The target is a transcriptional regulator from Eubacteriales.

Target sequence: MTIETKPKGRWERRKEQTRDTIISTALELFGKQGIESTSMEQIAEESDIAKATLYKYFPNKEAIAAAYMQEAVREKMAEMDRLITENADTRSRLLALLTMISEWNEENRDIVKLHASARFQDLLSGHIDNNRLSGFEYALTRIFKVGQDNGELRQDLSAQKLALYYKAMYLVPFGGWLLDQGSSDLESSLAESVDLFLGGARQH

Starting binder sequence: SSEAAEIFALILELTTADPEDADEIIDKIVDKTKDSEYLAYFAAMIEQTFYDIIKYDEDKEEQERVFKNFKKLLKKLKEARQ

Backbone model:
């Protein structure tokens, strides 16, 4: 007897393949000619789908960028066990995470900026609820939980609260990077923020 | 950058401000961000992050005050960009 168990049906696999084709096509066009010079119509044409079909998957270019960023986050989260194992302490784990994110952000500066603009419009439209952990918050929480379990970090604040405090500090160098100030090295600025934060987070 | 640090400092000040002073601080934030969508987004992200931190506290009056200021900041940022 052969029992065939599929996690997804044929229809769902085709839909996922179409979605992935749209994303990869859009990213190629963004790289060749820039996001502003790329239209949804052009993406549909190069993906070999009808414009109406494209709009069923993504209402705009911002949604495509968001999907690409979510996929990148998922891939980075798949590496978190290795990141934690391969680095010996909280400082080295945090720096490894920030390096990984900074490298992706530098390679995808236009995508990050487009996503930031879209997120801002969502906030202005009244979408404030953000009780779901972001990938970044989740990664930070995991690192800080390990640091607490190892006796490196203070126990009187939850790992999630430590993650939110560091996220708040992270926003200053990130904001400077978003403003495209030219001379800023995101990695160097982030290393300073890590050392300042850990001065307050260490177990005494 | 100094612009991002200045916005962060204003948001921190807003978090502890008396209600009477909050509107003035919000107006300063809006004025400093009026020419840059990214700086305005940055201000909103910082304020949202402080609201997220406060949500884990048991002081519901503080939570309501911070949330009210967050909504007011967003409203004024939206008005400034229309």
């Amino acid at each position: 007897m052969t029992i065939e168990t599929k996690p997804k049906g044929r229809w769902e696999r085709r839909k996922e393949q179409t979605r992935d084709t749209i994303i990869s096509t859009a990213l190629e066009l963004f790289g060749k000619q820039g996001i502003e010079s790329t239209s949804m119509e052009q993406i549909a044409e190069e993906s070999d789908i009808a414009k109406a079909t494209l709009y069923k998957y993504f209402p705009n270019k911002e949604a495509i960028a968001a999907a690409y960023m979510q996929e990148a986050v998922r891939e980075k989260m798949a590496e978190m066990d290795r990141l934690i194992t391969e680095n010996a302490d909280t400082r080295s784990r945090l720096l490894a995470l920030l390096t990984m994110i900074s490298e992706w952000n530098e390679e995808n500066r236009d995508i990050v900026k487009l996503h930031a603009s879209a997120r801002f419009q969502d906030l202005l439209s009244g979408h404030i609820d953000n009780n779901r952990l972001s990938g970044f918050e989740y990664a930070l929480t995991r690192i800080f939980k390990v640091g607490q379990d190892n006796g490196e970090l203070r126990q009187d604040l939850s790992a999630q609260k430590l993650a939110l405090y560091y996220k708040a500090m992270y926003l200053v160098p990130f904001g400077g990077w978003l403003l495209d100030q030219g001379s800023s090295d995101l990695e160097s600025s982030l290393a300073e923020s890590v050392d300042l934060f850990l001065g307050g987070a260490r177990q005494h | 950058s100094s612009e991002a640090a200045e916005i962060f400092a204003l948001i921190l000040e807003l978090t502890t401000a008396d209600p009477e002073d909050a509107d003035e601080i919000i107006d300063k934030i809006v004025d400093k961000t009026k020419d840059s969508e990214y700086l305005a987004y940055f201000a909103a992200m910082i304020e949202q992050t402080f609201y997220d931190i406060i949500k884990y506290d048991e002081d519901k009056e503080e939570q309501e005050r911070v949330f009210k200021n967050f909504k007011k900041l967003l409203k004024k940022l939206k008005e400034a960009r229309q």

All structures and binding outcomes described here are computed predictions, not measurements.

## Variant 1: positions 48, 53 and 74

Gln48→Tyr/Ile53→Gln/Leu74→Ala is predicted to weaken binding greatly. In the parent sequence, binder Ile53 rests against target Leu164 and Tyr165, Leu74 meets target Ile128, and Gln48 only grazes the target. The variant cannot be placed reliably, so there are no new contacts to inspect. Giving up hydrophobic side chains is a plausible cost, but no single substitution can be blamed.

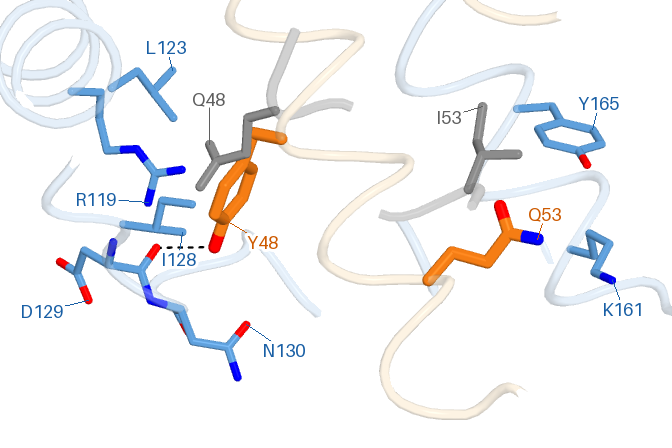
Gln48→Tyr/Ile53→Gln, with old side chains in gray, new ones in orange, and target residues including Leu123, Ile128 and Tyr165 in blue. The close-ups each come from a single predicted structure, whose polar contacts are dashed; the text counts only contacts that most of the models share.

## Variant 2: position 70

With Phe70→His, predicted affinity falls. Phe70, on the binder's fourth helix, lies against target Ile128. Histidine finds no lasting partner, and binder Leu74 loses its hold on Ile128 too. A smaller, more polar ring is probably a poor match for that aliphatic side chain.

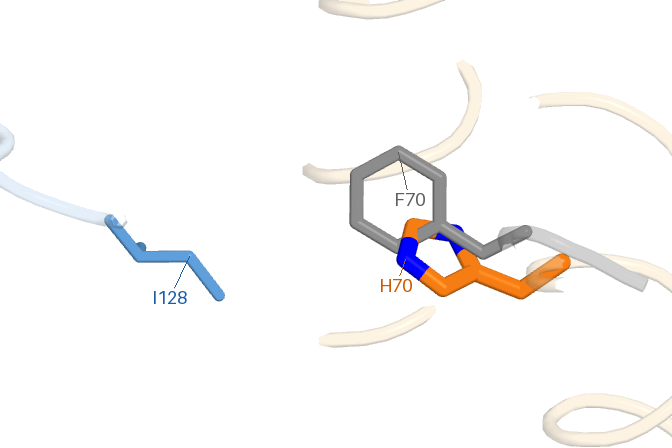
Phe70→His on the binder, shown with target Ile128.

## Variant 3: position 3

Glu3→Met makes the modelled interaction weaker. This first-helix position is peripheral: glutamate brushes target Leu179 and Gln181, and methionine brushes only Gln181. Such faint contacts do not explain the result.

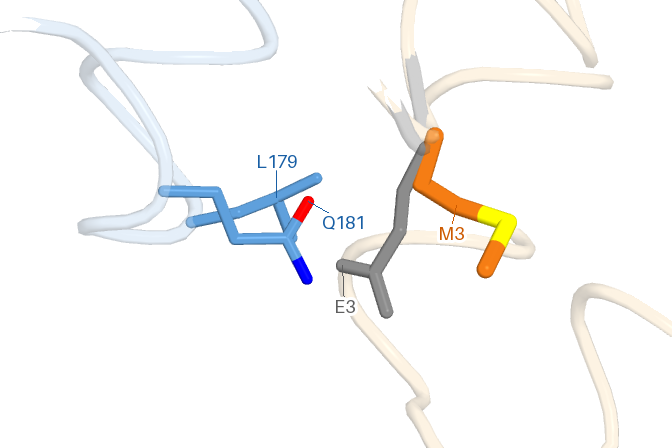
Glu3→Met near target Leu179 and Gln181.

## Variant 4: positions 4, 48 and 70

Predicted affinity falls sharply with Ala4→Glu/Gln48→Met/Phe70→Met. Originally, binder Ala4 skims target Val172 and Gly176, Gln48 skims target Arg119, Leu123 and Ile128, and Phe70 sits against that same isoleucine. No dependable pose emerges for the variant. A charge beside a nonpolar surface or the missing aromatic ring could matter, but the effects cannot be separated. The starting design remains the parent sequence.

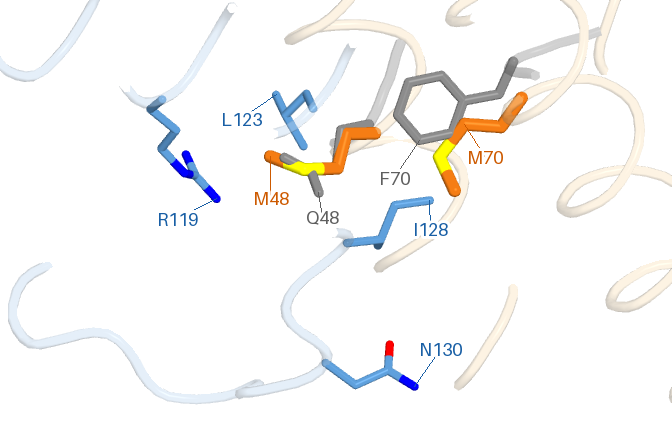
Gln48→Met/Phe70→Met with target Arg119, Leu123, Ile128 and Asn130.

## Variant 5: position 45

Met45→Glu is predicted to strengthen binding. Methionine, on the binder's third helix, contacts target Phe174. Glutamate instead lies along target Arg119 and Leu123 and forms a salt bridge with the arginine, so charge pairing is a likely source of the gain.

The surroundings adjust as well. Binder Glu47 gains a hydrogen bond to target His127, Ala44 reaches target Leu123, and Tyr38 trades target Lys113 for Leu179, while binder Glu37 loses its hydrogen bonds to target Ser117 and Gln121. Glu45 is carried forward in the parent sequence.

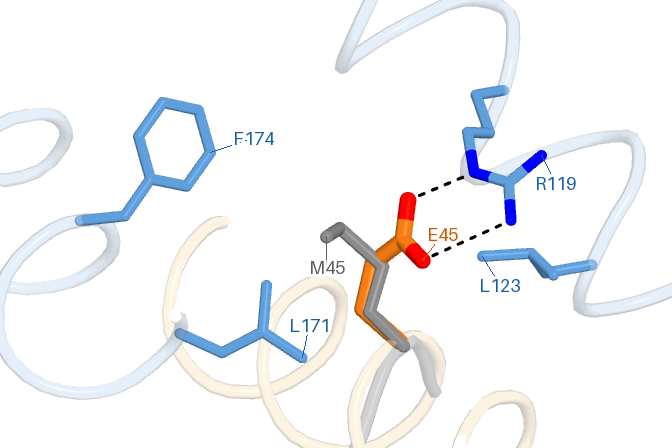
Met45→Glu among target Arg119, Leu123, Leu171 and Phe174.

## Variant 6: position 48

The modelled interaction gets weaker with Gln48→Glu. In the new parent sequence, Gln48 nestles against target Leu123 and Ile128 and hydrogen-bonds to the Ile128 backbone. Glutamate makes only glancing contact, and binder Glu47 and Tyr51 let go of target His127. The two side chains are similar in shape, but an amide can donate a hydrogen bond and a carboxylate cannot, which may account for the difference.

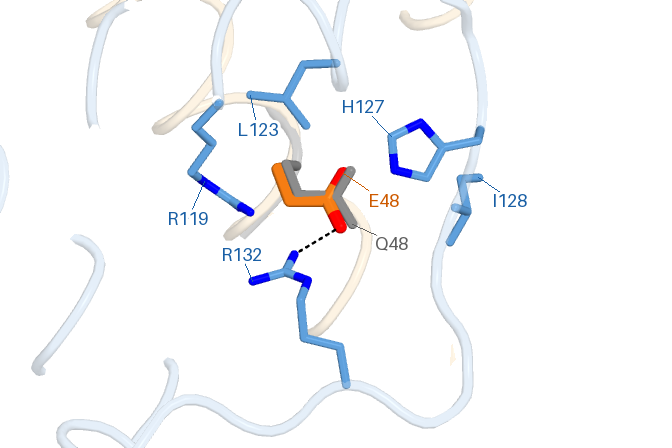
Gln48→Glu with target residues including Leu123, His127 and Ile128.

## Variant 7: positions 41, 55 and 74

Together, Tyr41→Trp/Lys55→Asn/Leu74→His are predicted to weaken binding. Tryptophan keeps the tyrosine's contacts with target Phe120 and Leu178, leaves Ala116, and spreads onto Leu171, Phe174 and Gly175. Binder His74 adds a hydrogen bond to the backbone of target Leu123. Against this, Asn55 gives up the lysine's salt bridge to target Asp129, and binder Phe8, Glu37 and Leu39 lose packing. Those losses may outweigh the additions, though each substitution's share is unknown.

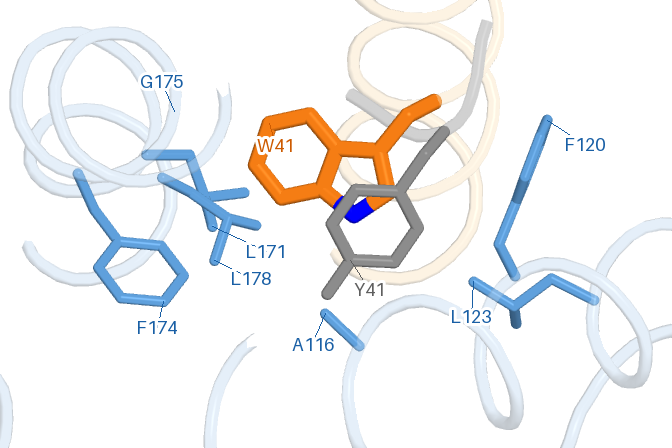
Tyr41→Trp with target residues including Phe120, Leu171, Phe174 and Leu178.

## Variant 8: position 8

Phe8→Ala leaves predicted affinity essentially unchanged. The ring reaches from the binder's first helix to target Ala168 and Val172, whereas alanine scarcely reaches Val172. That packing apparently contributes little overall, despite its hydrophobic character. With nothing gained, the parent sequence keeps Phe8.

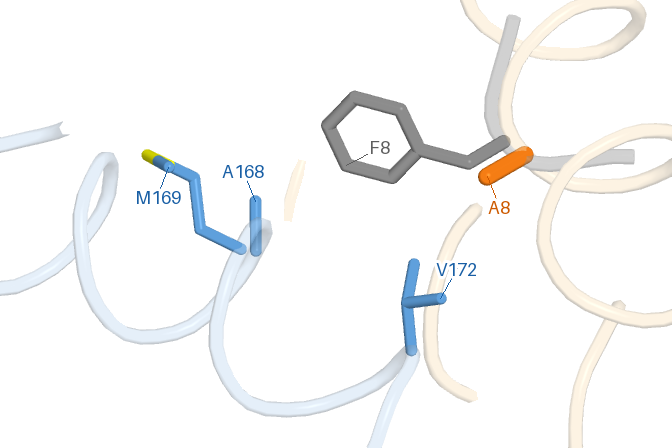
Phe8→Ala opposite target Ala168, Met169 and Val172.

## Variant 9: position 47

Predicted affinity falls with Glu47→Leu. Glutamate both touches and hydrogen-bonds to target His127; leucine, whose side chain cannot make that bond, settles on target Ile128. Binder Tyr51 also leaves His127, and Glu45 loses its packing against target Arg119 and Leu123. New contacts elsewhere, including a salt bridge from binder Asp52 to target Arg132, seem not to compensate.

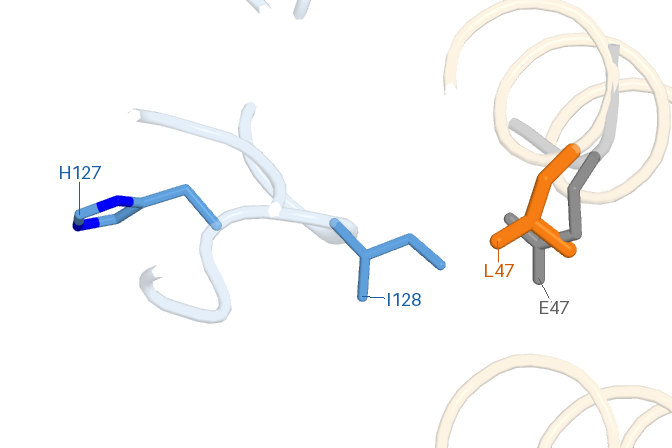
Glu47→Leu beside target His127 and Ile128.

## Variant 10: position 41

Tyr41→Glu weakens the modelled interaction. Tyrosine covers a nonpolar patch made of target Ala116, Phe120 and Leu178. Glutamate keeps Phe120 and picks up Ser117 but abandons the rest. The likely problem is that a smaller, charged group covers less of the patch and is costly to remove from water.

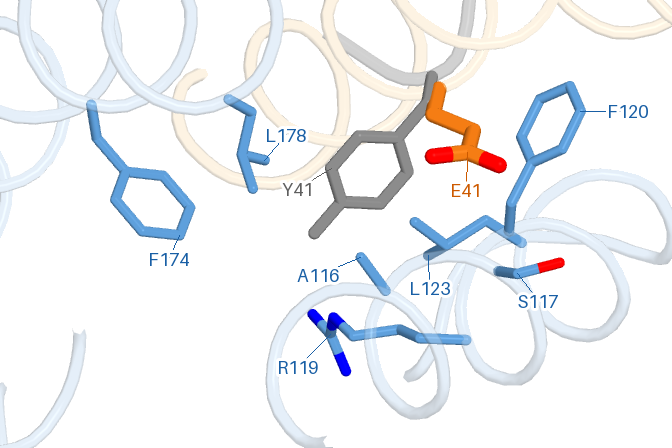
Tyr41→Glu with target residues including Ala116, Ser117, Phe120 and Leu178.

## Variant 11: positions 41, 80 and 81

With Tyr41→Phe/Ala80→Ile/Arg81→His, predicted affinity rises. Lacking the hydroxyl, binder Phe41 stays on target Ala116 and Phe120 and exchanges Leu178 for Arg119 and Leu123. On the fourth helix, His81 rests against target Phe120, which arginine only brushes in the parent sequence. Position 80 has no persistent target contact before or after, and binder Phe70 gains target His127.

Better enclosure of Phe120 by rings is a reasonable interpretation, although this variant alone cannot apportion the credit. All three substitutions enter the parent sequence.

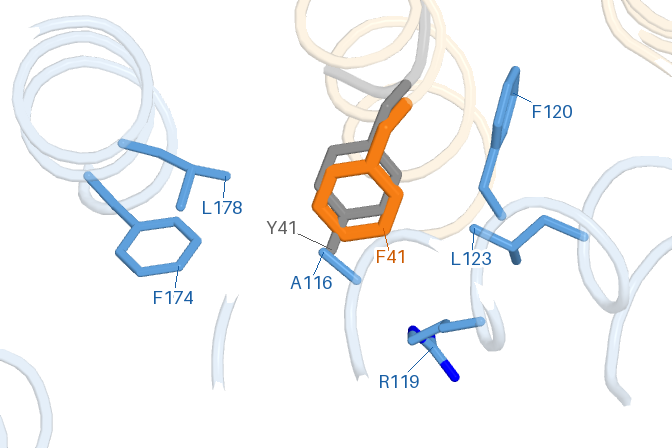
Tyr41→Phe with target residues including Ala116, Arg119, Phe120 and Leu123.

## Variant 12: positions 38, 52 and 78

Tyr38→Arg/Asp52→Glu/Lys78→Ser is predicted to weaken binding. Binder Tyr38 lies across target Lys113, Leu178 and Leu179; arginine retains only the Leu179 packing and brings a positive charge close to Lys113. Binder Glu52 gains a salt bridge to target Lys167 but, like aspartate, sits near the negative Glu137. Ser78 largely loses the lysine's contact with target Leu124. Repulsion and thinner packing may together outweigh the new bridge.

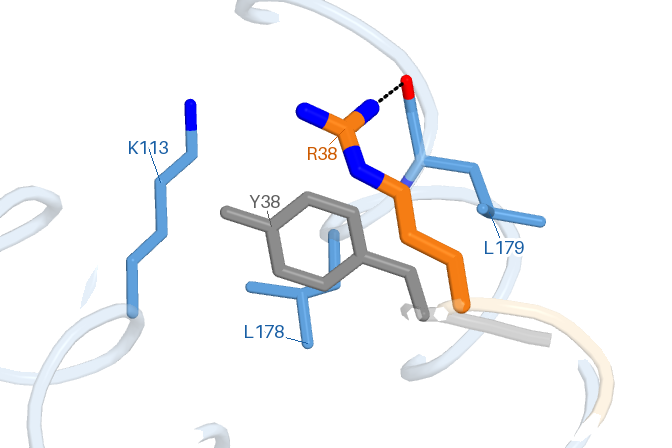
Tyr38→Arg next to target Lys113, Leu178 and Leu179.

## Variant 13: position 53

The modelled interaction gets much weaker with Ile53→Tyr. Isoleucine fits against target Leu164 and Tyr165, whereas tyrosine contacts Lys161 and Leu164. Further along the same binder helix, Tyr38 loses target Leu178 and Glu47 loses its packing with target His127. These distant changes suggest that the bulky ring is accommodated only by shifting the binder.

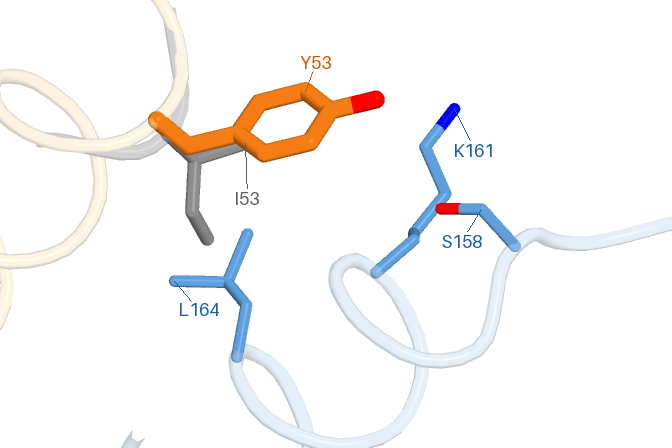
Ile53→Tyr with target Ser158, Lys161 and Leu164, the old binder superimposed on the new pose.

## Variant 14: position 81

Predicted affinity falls with the reversion His81→Arg. Either side chain lies against target Phe120 here, so the contacts offer no clear reason. Because binder Phe41 and Ile80 stay in place, however, the comparison isolates position 81 and suggests that histidine contributes to the gain in variant 11.

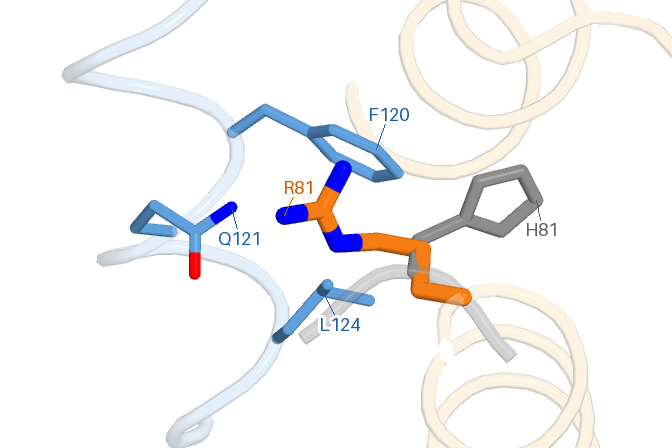
His81→Arg alongside target Phe120, Gln121 and Leu124.

## Variant 15: position 45

Glu45→Pro is predicted to weaken binding severely, and the model finds no trustworthy arrangement for the complex. The substitution removes the side chain that packs with target Arg119 and Leu123 and pairs with the arginine's charge. Proline also lacks the backbone NH needed within a helix, so it may distort the binder's main contact helix.

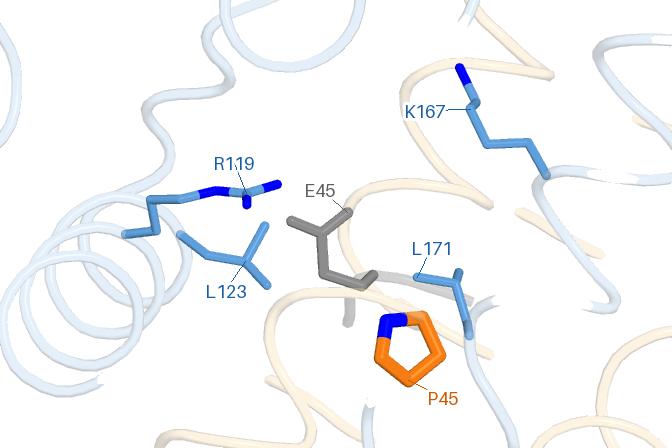
Glu45→Pro with target Arg119, Leu123, Lys167 and Leu171.

## Variant 16: position 78

With Lys78→Ile, predicted affinity falls steeply. Both side chains reach from the fourth helix to target Leu124, so the local contact does not explain so large a change. Elsewhere, binder Ala44 leaves target Phe120 and Leu123, Glu47 loses its hydrogen bond to target His127, and Tyr56 gains target Leu164. Perhaps the stiffer, branched isoleucine alters how the helices sit on the target.

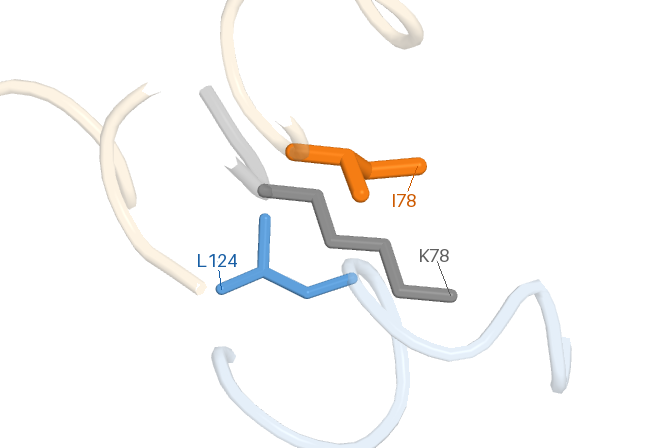
Lys78→Ile beside target Leu124.

## Variant 17: position 56

Tyr56→Leu makes the modelled interaction stronger. Although Tyr56 engages target Gln160 and Leu164 in the starting design, in the current parent sequence it merely grazes Asn131. Leucine tucks against target Gln160, Lys161 and Leu164, probably because a compact aliphatic group fits well among their carbon atoms.

Binder Glu45 also adds a salt bridge to target Lys167 and moves its packing from Arg119 and Leu123 to Leu171. Binder Glu37 regains its hydrogen bond to target Ser117, while Ala44 loses target Leu123. Leu56 joins the parent sequence.

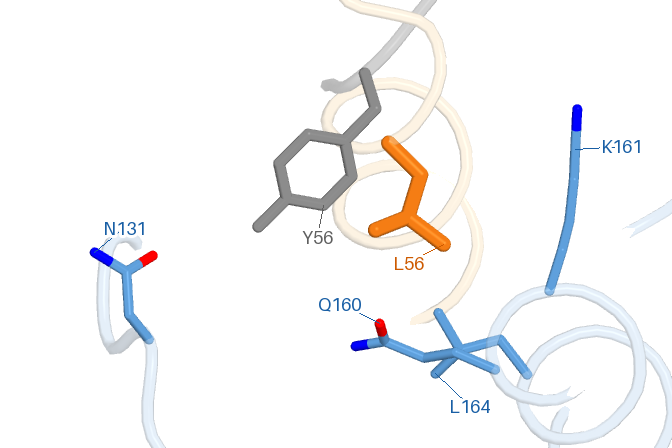
Tyr56→Leu with target Asn131, Gln160, Lys161 and Leu164.

## Variant 18: position 46

Ile46→Phe is predicted to weaken binding. The ring keeps the isoleucine's contact with target Leu171 and extends to Val172. However, binder Glu45, Thr49 and Leu77 lose their packing with target Leu171, Lys167 and Phe120, respectively. The extra volume may wedge the surfaces apart, and Ile46 is retained.

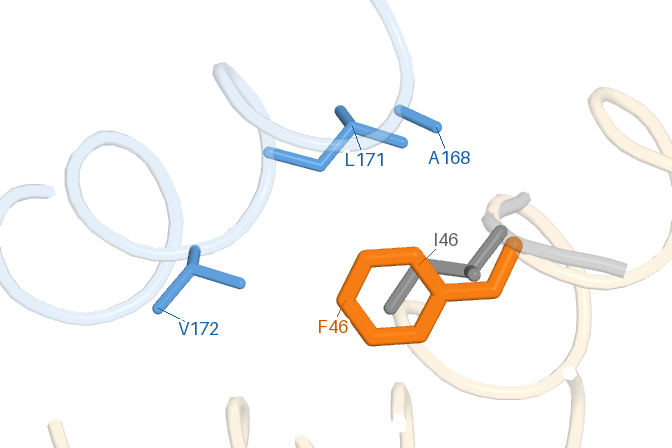
Ile46→Phe facing target Ala168, Leu171 and Val172.

## The resulting design

The best design overall is variant 17, which carries Tyr41→Phe/Met45→Glu/Tyr56→Leu/Ala80→Ile/Arg81→His. Its interface is modelled with confidence, and it is predicted to bind far more strongly than the starting design.

Final binder sequence: SSEAAEIFALILELTTADPEDADEIIDKIVDKTKDSEYLAFFAAEIEQTFYDIIKLDEDKEEQERVFKNFKKLLKKLKEIHQ

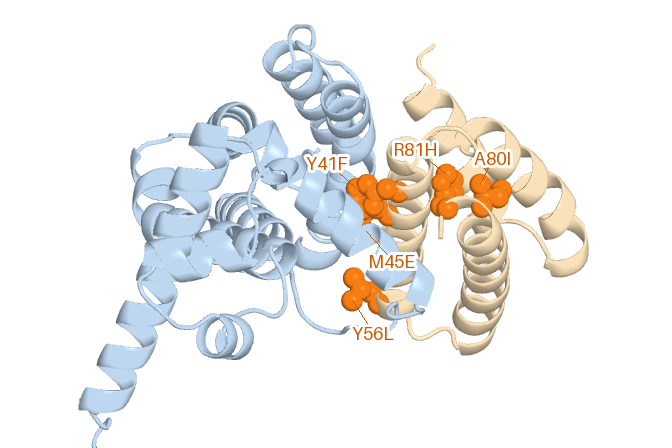
The whole final complex, with the target in pale blue, the binder in pale orange and side chains that differ from the start as orange spheres.

## What this target wants

The predictions favor a closely fitted, largely nonpolar face on the binder's third helix, supported by the fourth. Binder Phe41, Leu77 and His81 gather around target Phe120, while Phe70 and Leu74 cover target Ile128. Aromatic Tyr38 and Phe42 meet the region around target Leu178. Medium-sized aliphatic side chains do better than the aromatics compared with them at binder positions 46, 53 and 56, facing target Leu171 and the surface around Leu164.

Polar residues are favored where they have a specific partner: binder Glu45 with target Arg119 and Lys167, and the Gln48 amide with the backbone of target Ile128. Glutamate is also preferred to leucine at position 47, although its bond to target His127 is not a feature of the final model. Binder Lys55 and Asp57 pair with target Asp129 and Lys161, but neither is tested alone.

The predictions argue against proline at binder position 45, a carboxylate at 41 or 48, histidine at 70, isoleucine at 78 and, more tentatively, a positive charge beside target Lys113. They favor side chains that fit locally while preserving contacts across the rest of the interface.